The target is a DUF5615 domain-containing protein from the Patescibacteria group.

Target sequence: MKRCKLLLDENLPPRTKFTRLNNRFNIKHIVHDYHKSGISDREIFKVAERQERIILTLNERDFIGNSRRKSGLIGLSPNLSTEDIDKKVTSILTKHKKCYLIGKFIHVGKNNL

Starting binder sequence: MIEEVAEYSSPDKPPRVVKIDDNYFVKFPFDEIDGDIIWMFIPVKKSEVENLSDEELKKLAEKYVKEFEKELKKQ

Predicted complex (target, then binder):
Amino acid sequence: MKRCKLLLDENLPPRTKFTRLNNRFNIKHIVHDYHKSGISDREIFKVAERQERIILTLNERDFIGNSRRKSGLIGLSPNLSTEDIDKKVTSILTKHKKCYLIGKFIHVGKNNL
Amino acid sequence: MIEEVAEYSSPDKPPRVVKIDDNYFVKFPFDEIDGDIIWMFIPVKKSEVENLSDEELKKLAEKYVKEFEKELKKQ
């Protein structure tokens, strides 16, 4: 069973800034690894689907309306540090062998009261 | 009742159907990291939920969670 592969959205740091994730999972950055800057959300989804990658993004609302179901989303609260993202996403993904996010999304951030 | 979600976090934890913009999901607590709940959202069709009572919506949400947990155990 395959672990999740990730596609980092344009607004996130390069994959080398996510040391834990990059060491354990196959991750790529849409700009820094695929050299596709300024492309539409629909085009990002096409890349993610073709590559079988889960999109990691600060802007999940831009993606949740997409009809494509061969990819998934990890939405991040905008106030998470790079270290917090690296720790939390790594912890979440390592708990299960199979990628459970295809066709679904999770939100990672601090709980509000 | 189908809640419209402005924020992705909530103090209320039972599985339930929510609406985000024009899309419907079953929302439930999937995990907890350092005291923060990680919410899962599983898409559902509008036609599946639009005429259901509150009790039917609750049962549908619980069914989706049960099926998801069953799929996790197949690993």
């Amino acid at each position: 069973m395959k672990r999740c592969k990730l596609l980092l959205d344009e607004n996130l740091p390069p994959r080398t800034k996510f040391t834990r994730l990059n060491n354990r999972f196959n991750i790529k950055h849409i700009v820094h690894d695929y050299h596709k800057s300024g492309i539409s959300d629909r085009e990002i989804f096409k890349v993610a689907e073709r590559q079988e990658r889960i999109i990691l993004t600060l802007n999940e609302r831009d993606f949740i309306g997409n009809s494509r179901r061969k990819s998934g989303l990890i939405g991040l609260s905008p106030n998470l540090s790079t270290e917090d993202i690296d720790k939390k996403v790594t912890s979440i993904l390592t708990k299960h062998k199979k990628c459970y996010l295809i066709g679904k999304f999770i939100h990672v951030g601090k709980n509000n009261l | 009742m189908i809640e419209e979600v402005a924020e992705y976090s909530s103090p209320d934890k039972p599985p339930r159907v929510v609406k985000i913009d024009d899309n419907y999901f079953v929302k439930f607590p999937f995990d907890e990291i350092d005291g923060d709940i990680i919410w899962m959202f599983i898409p559902v069709k509008k036609s599946e939920v639009e005429n259901l009572s509150d009790e039917e919506l609750k049962k549908l949400a619980e069914k989706y969670v049960k099926e998801f947990e069953k799929e996790l155990k197949k690993q």

Every structure here is computed rather than measured, and every verdict on binding is a prediction drawn from those models.

Round 1. Would changing the binder's Tyr8 to Leu disrupt binding to the target?

Prediction: No, binding looks undisturbed. In the starting design, our first baseline, this loop tyrosine rests against target Glu60, Phe105 and His107. Leucine finds no lasting contact, which suggests the ring's packing contributes little. The baseline stays.

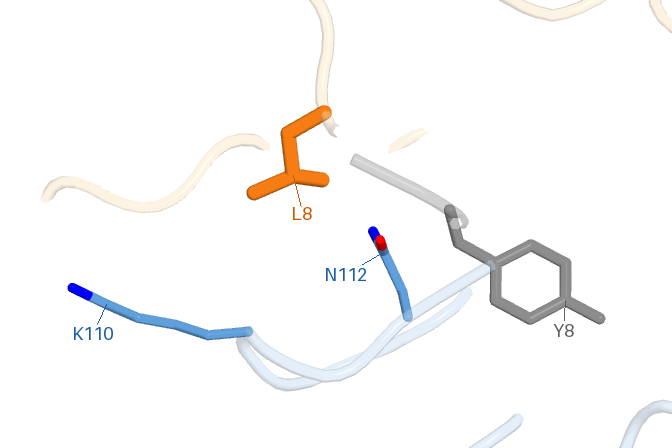
Tyr8 to Leu near target Lys110 and Asn112, with the old binder overlaid on the new pose, the old side chain gray, the new one orange and target residues blue. These views use one predicted model apiece and draw its polar contacts as dashes; the text goes by what most predictions agree on, which may be fewer bonds.

Round 2. Gln75 to Glu would impair recognition of the target. True?

Prediction: Not true; recognition stays steady. The binder's terminal glutamine lies against target Lys97 and Lys98 and hydrogen-bonds to their backbone. Glutamate loses these contacts and forms no stable salt bridge, so the tail seems dispensable. The baseline is unchanged.

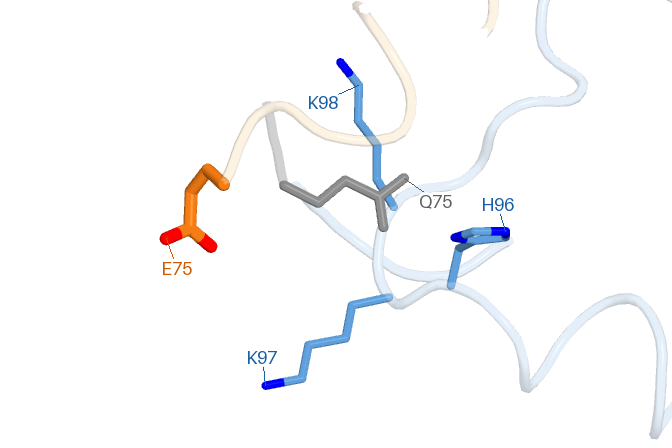
Gln75 to Glu, with target His96, Lys97 and Lys98.

Round 3. Do Asn23 to Trp, Met40 to Trp and Gln75 to Trp together weaken or strengthen binding?

Prediction: They weaken it. Trp23, in the second strand, packs against target Ile64, Gly65 and Arg68. Trp40, in the third, keeps methionine's partners, while Trp75 trades hydrogen bonds for contact with target Lys98 and Tyr100. Nearby, binder Phe30 and Ile42 lose their packing. Bulk may be unsettling the fit, but no single mutation can be blamed. All are dropped.

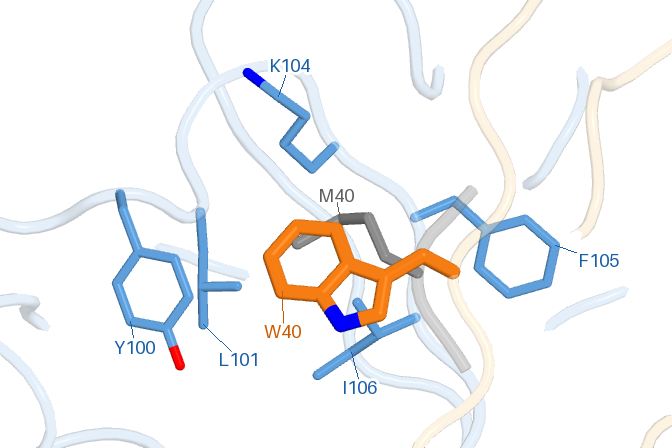
Met40 to Trp, with target Tyr100, Leu101, Lys104, Phe105 and Ile106.

Round 4. Does the Tyr8 to Phe variant retain, exceed or fall short of the baseline's binding?

Prediction: It retains it. Phenylalanine keeps the ring but, like leucine, has no consistent hold on the target, again suggesting that position 8 matters little. The baseline stands.

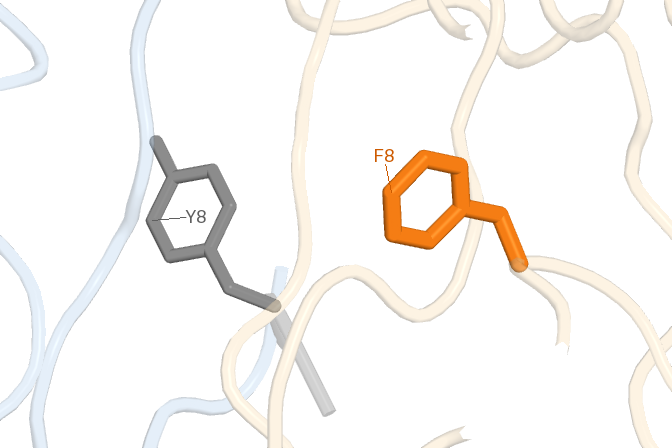
Tyr8 to Phe, with the old binder overlaid on the new pose and no target residue close enough to draw.

Round 5. Would Ser9 to Asn, Asp34 to Tyr and Gln75 to Asp disrupt binding?

Prediction: No, it looks much the same. Among these loop residues, Asn9 loses serine's hydrogen bond to target Asn112, and Asp75 keeps only packing against target Lys98. Tyr34 settles against target Lys87 and Lys88. The changes may be minor or may cancel, and none is kept.

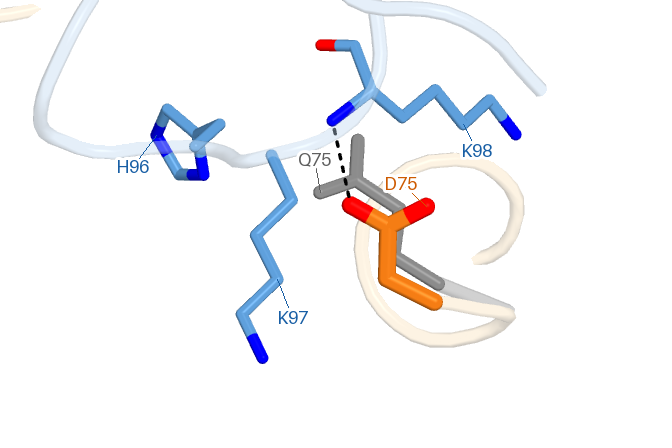
Gln75 to Asp, with target His96, Lys97 and Lys98.

Round 6. Asp31 to Ala, Asp36 to Asn and Ile42 to Glu would impair recognition. True?

Prediction: True, recognition would be impaired. The two strand aspartates form salt bridges, Asp31 with target Lys95 and Asp36 with target Lys88, and their neutral replacements lose steady contact altogether. Glu42 gains a bridge to target Lys104, apparently too little compensation. This lysine-rich face probably needs its acidic partners in particular places. The baseline stays.

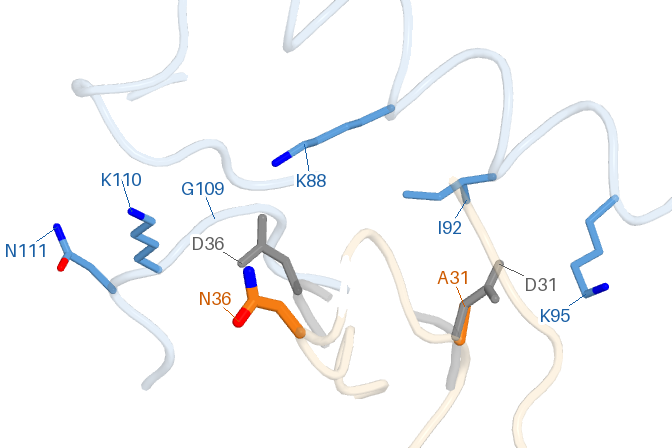
Asp36 to Asn and Asp31 to Ala, with target Lys88, Lys95, Lys110 and Asn111.

Round 7. Does Trp39 to Pro weaken or strengthen binding?

Prediction: It strengthens it. Position 39 lies in the binder's third strand, which pairs with the target's strand. Proline preserves the backbone hydrogen bond to target His107 and adds packing against that residue, which tryptophan lacked. Its compact ring may fit closely while stiffening the backbone. Although binder Tyr8 and Met40 shed some contacts, this design becomes the baseline.

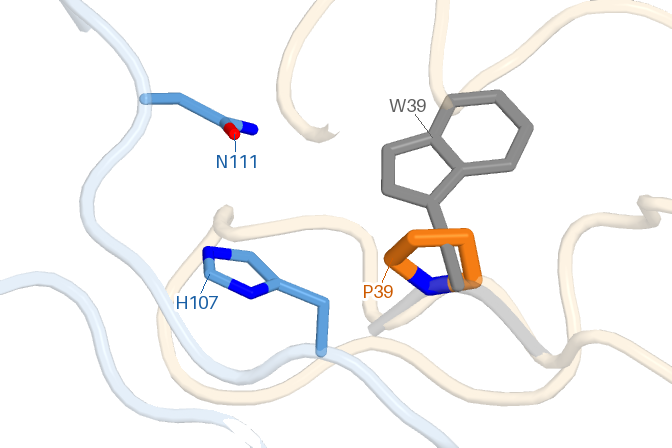
Trp39 to Pro, with target His107 and Asn111.

Round 8. Does the Glu7 to Ile variant retain, exceed or fall short of the baseline's binding?

Prediction: It retains it. This loop glutamate touches target His107 and sits near the like charge of target Glu60. Isoleucine removes that charge and also reaches target Phe105, yet the contacts do not explain why no gain follows. It is not adopted.

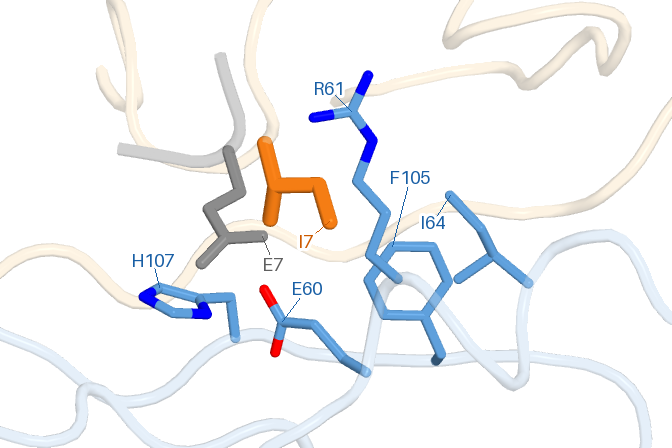
Glu7 to Ile, with target Glu60, Phe105 and His107.

Round 9. Would Ile38 to Phe, Phe41 to Met and Gln75 to Tyr disrupt binding?

Prediction: Yes, severely. Phe38 meets the same hydrophobic patch as isoleucine, target Ile92, Ile106 and Val108. Met41 keeps its backbone bond and packing with target Phe105, and Tyr75 adds contacts. However, binder Ile33 loses its hold on target Lys88 and Ile92, and binder Pro43 leaves target Gly103. The larger ring at 38 may wedge the surfaces apart, though its effect is not isolated. The baseline stands.

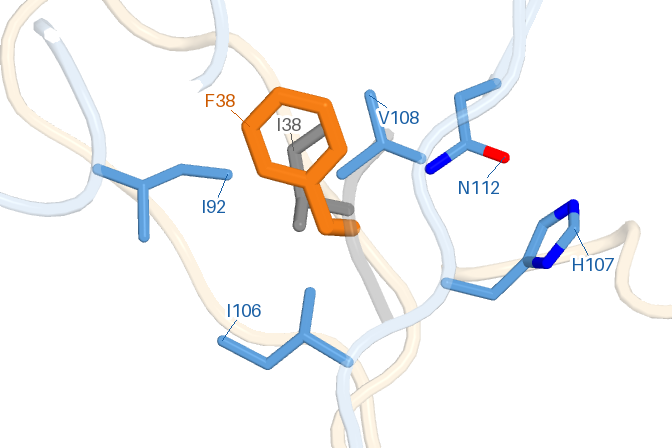
Ile38 to Phe, with target Ile92, Ile106 and Val108.

Round 10. Pro39 to Ile, Pro43 to Ser and Phe68 to His would impair recognition. True?

Prediction: True, and by a wide margin. Ile39 keeps the backbone bond to target His107 but not the packing. Ser43 lets go of target Gly103. In the binder's helix, Phe68 lies against target Tyr100 and Lys104, whereas the more polar histidine only grazes the lysine. These packing losses plausibly add up, and the set is discarded.

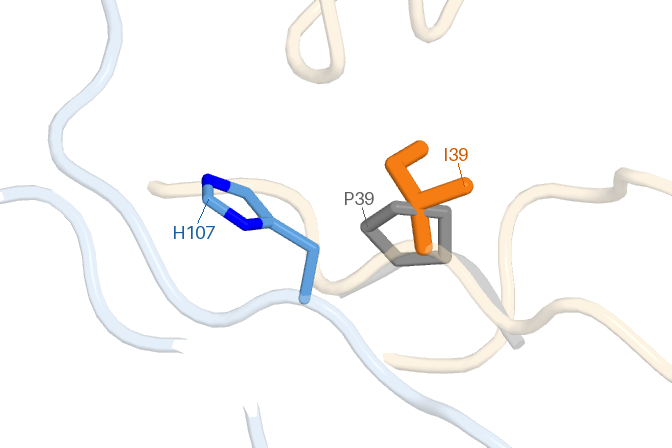
Pro39 to Ile, with target His107.

Round 11. Does Phe41 to Trp weaken or strengthen binding?

Prediction: Neither; it is steady. Tryptophan preserves the backbone bond and packing with target Phe105 and extends to target Ile106 and His107. Binder Phe25 loses its own contact with target Phe105, so the bigger ring may simply redistribute the packing. Phe41 stays.

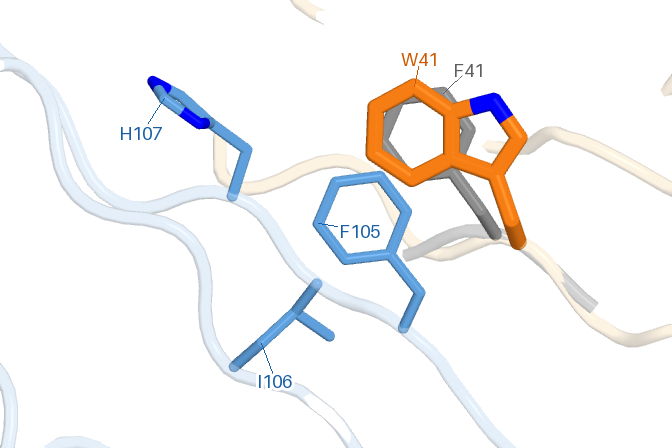
Phe41 to Trp, with target Phe105, Ile106 and His107.

Round 12. With Ile20 to Met, Ile33 to Val and Gln75 to Leu, does the binder retain, exceed or fall short of the baseline's binding?

Prediction: It retains it. Met20, in the first strand, reaches target Phe105 as well as Ile64. Val33, in the second, adds contact with target Ser91 and a backbone bond to target Lys88. Leu75 picks up target Tyr100. The extra contacts bring no clear benefit, and the baseline is unchanged.

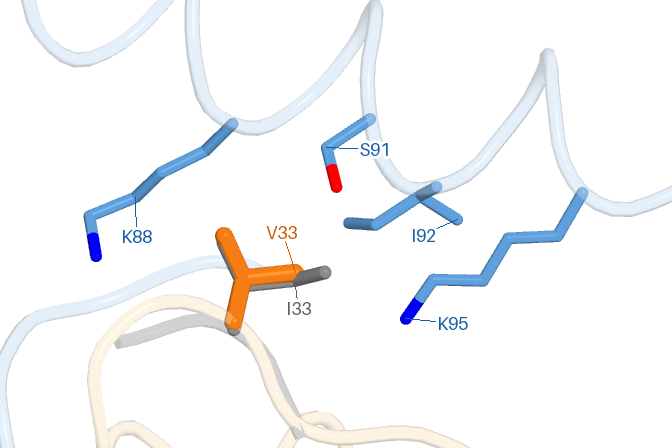
Ile33 to Val, with target Lys88, Ser91, Ile92 and Lys95.

Round 13. Would Val5 to Leu, Glu7 to Asn and Ile33 to Val disrupt binding?

Prediction: No, they enhance it. Leu5 keeps its backbone bond to target Arg61, and binder Ala6 gains one. Asn7 withdraws from the target, removing the like charge near target Glu60, while binder Tyr8 regains contacts. Val33 adds target Ser91 to isoleucine's partners. Neither removing Glu7's charge nor introducing Val33 brought a gain in earlier variants, so credit belongs to the combination, perhaps through a better-seated loop. All three enter the baseline.

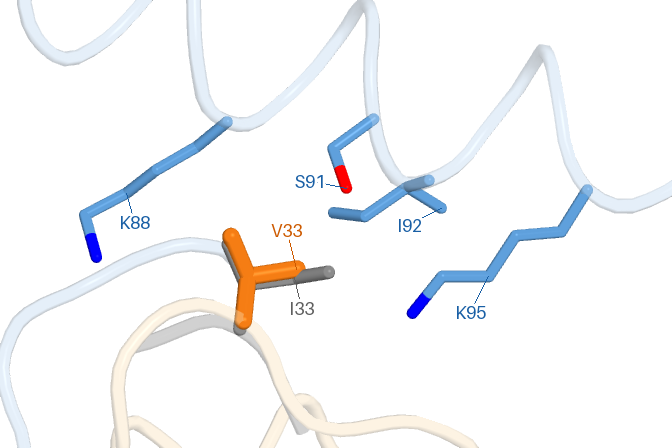
Ile33 to Val, with target Lys88, Ser91, Ile92 and Lys95.

Round 14. Asp36 to His would impair recognition. True?

Prediction: True, it would suffer. Histidine touches target Lys110 and Asn111 but loses aspartate's salt bridge to target Lys88 and its hydrogen bond to the backbone of target Asn111. As round 6 hinted, negative charge seems valuable here. Asp36 stays.

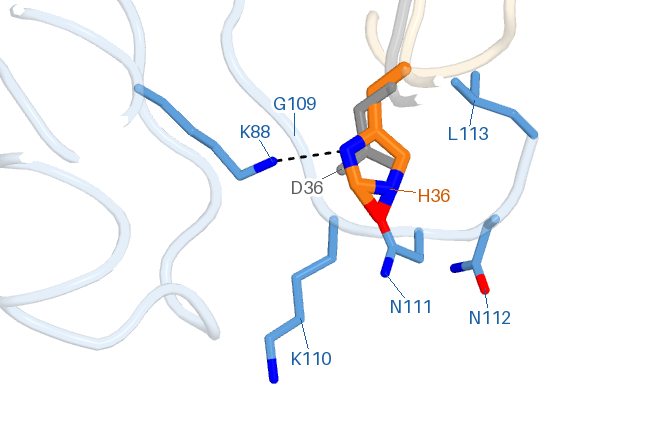
Asp36 to His, with target Lys88, Lys110 and Asn111.

Round 15. Does Ile38 to Gln weaken or strengthen binding?

Prediction: It weakens it. Glutamine still touches target Ile92, Ile106 and Val108, and adds a hydrogen bond to the backbone of target Gly109. That probably fails to repay the cost of burying a polar amide in a hydrophobic patch. Ile38 is kept.

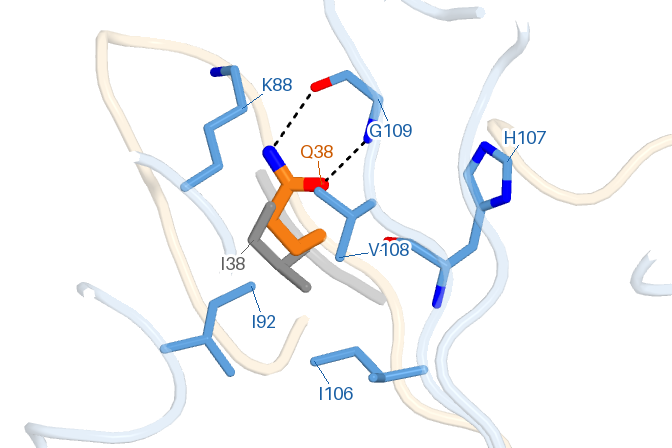
Ile38 to Gln, with target Ile92, Ile106, Val108 and Gly109.

Round 16. Does the Pro39 to Thr variant retain, exceed or fall short of the baseline's binding?

Prediction: It falls short. Like tryptophan and isoleucine, threonine makes the backbone bond to target His107 without packing against it, and binder Ala6 loses its bond to target Arg61. Strand pairing alone seems unable to match proline's fit, so the baseline stands.

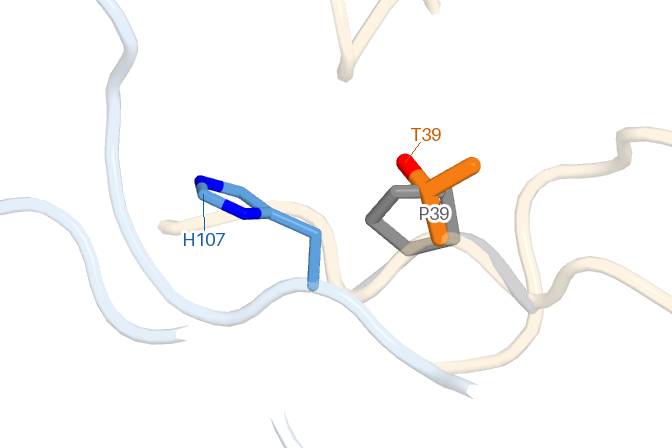
Pro39 to Thr, with target His107.

Round 17. Would Pro39 to Glu disrupt binding?

Prediction: Yes, drastically. Glutamate only brushes the target's strand, losing both the packing and the backbone bond with target His107. Binder Ala6 and Tyr8 also lose contacts. A flexible, charged residue probably loosens the strand pairing, and Pro39 remains.

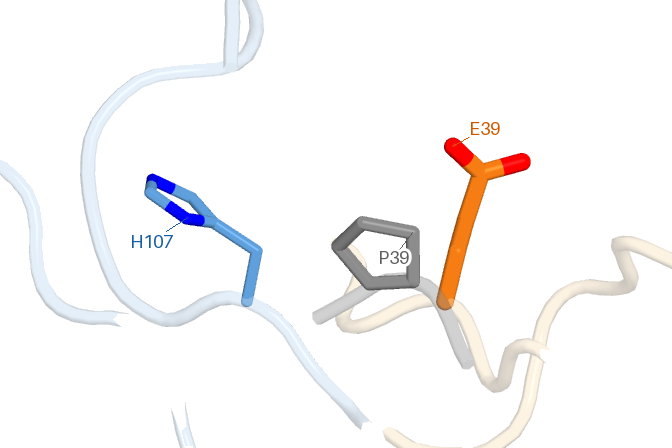
Pro39 to Glu, with target His107.

The best design overall comes from round 13 and carries Val5 to Leu, Glu7 to Asn, Ile33 to Val and Trp39 to Pro. It is predicted to bind far better than the starting design, with a confidently modelled interface.

Final binder sequence: MIEELANYSSPDKPPRVVKIDDNYFVKFPFDEVDGDIIPMFIPVKKSEVENLSDEELKKLAEKYVKEFEKELKKQ

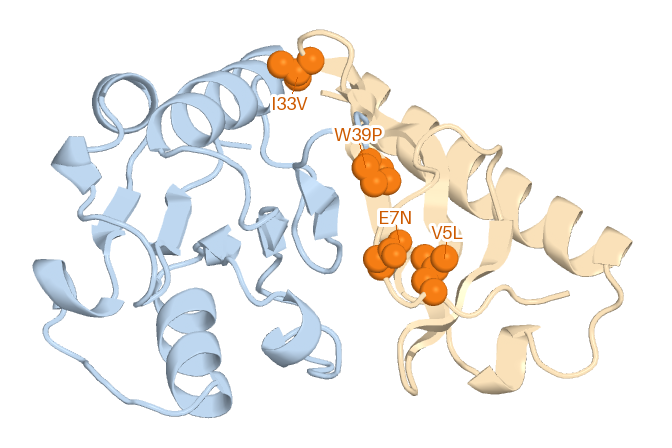
The final complex, with the target pale blue, the binder pale orange and side chains that differ from the start as orange spheres.

What does this target want from a binder? The predictions favor an interface built around the binder's third strand: proline at 39 against target His107, an aromatic residue at 41 against target Phe105, and a moderately sized hydrophobe such as isoleucine at 38 against target Ile92, Ile106 and Val108. They also favor aspartate at 36, facing target Lys88.

Mixed mutations give weaker support for keeping binder Asp31, Met40, Pro43 and Phe68, and for adopting Leu5, Asn7 and Val33 together. Binder positions 8 and 75 look tolerant. The models argue against replacing Pro39, especially with glutamate, putting a polar residue at 38, removing the charge at 36, or adding several bulky rings at once merely to gain contacts.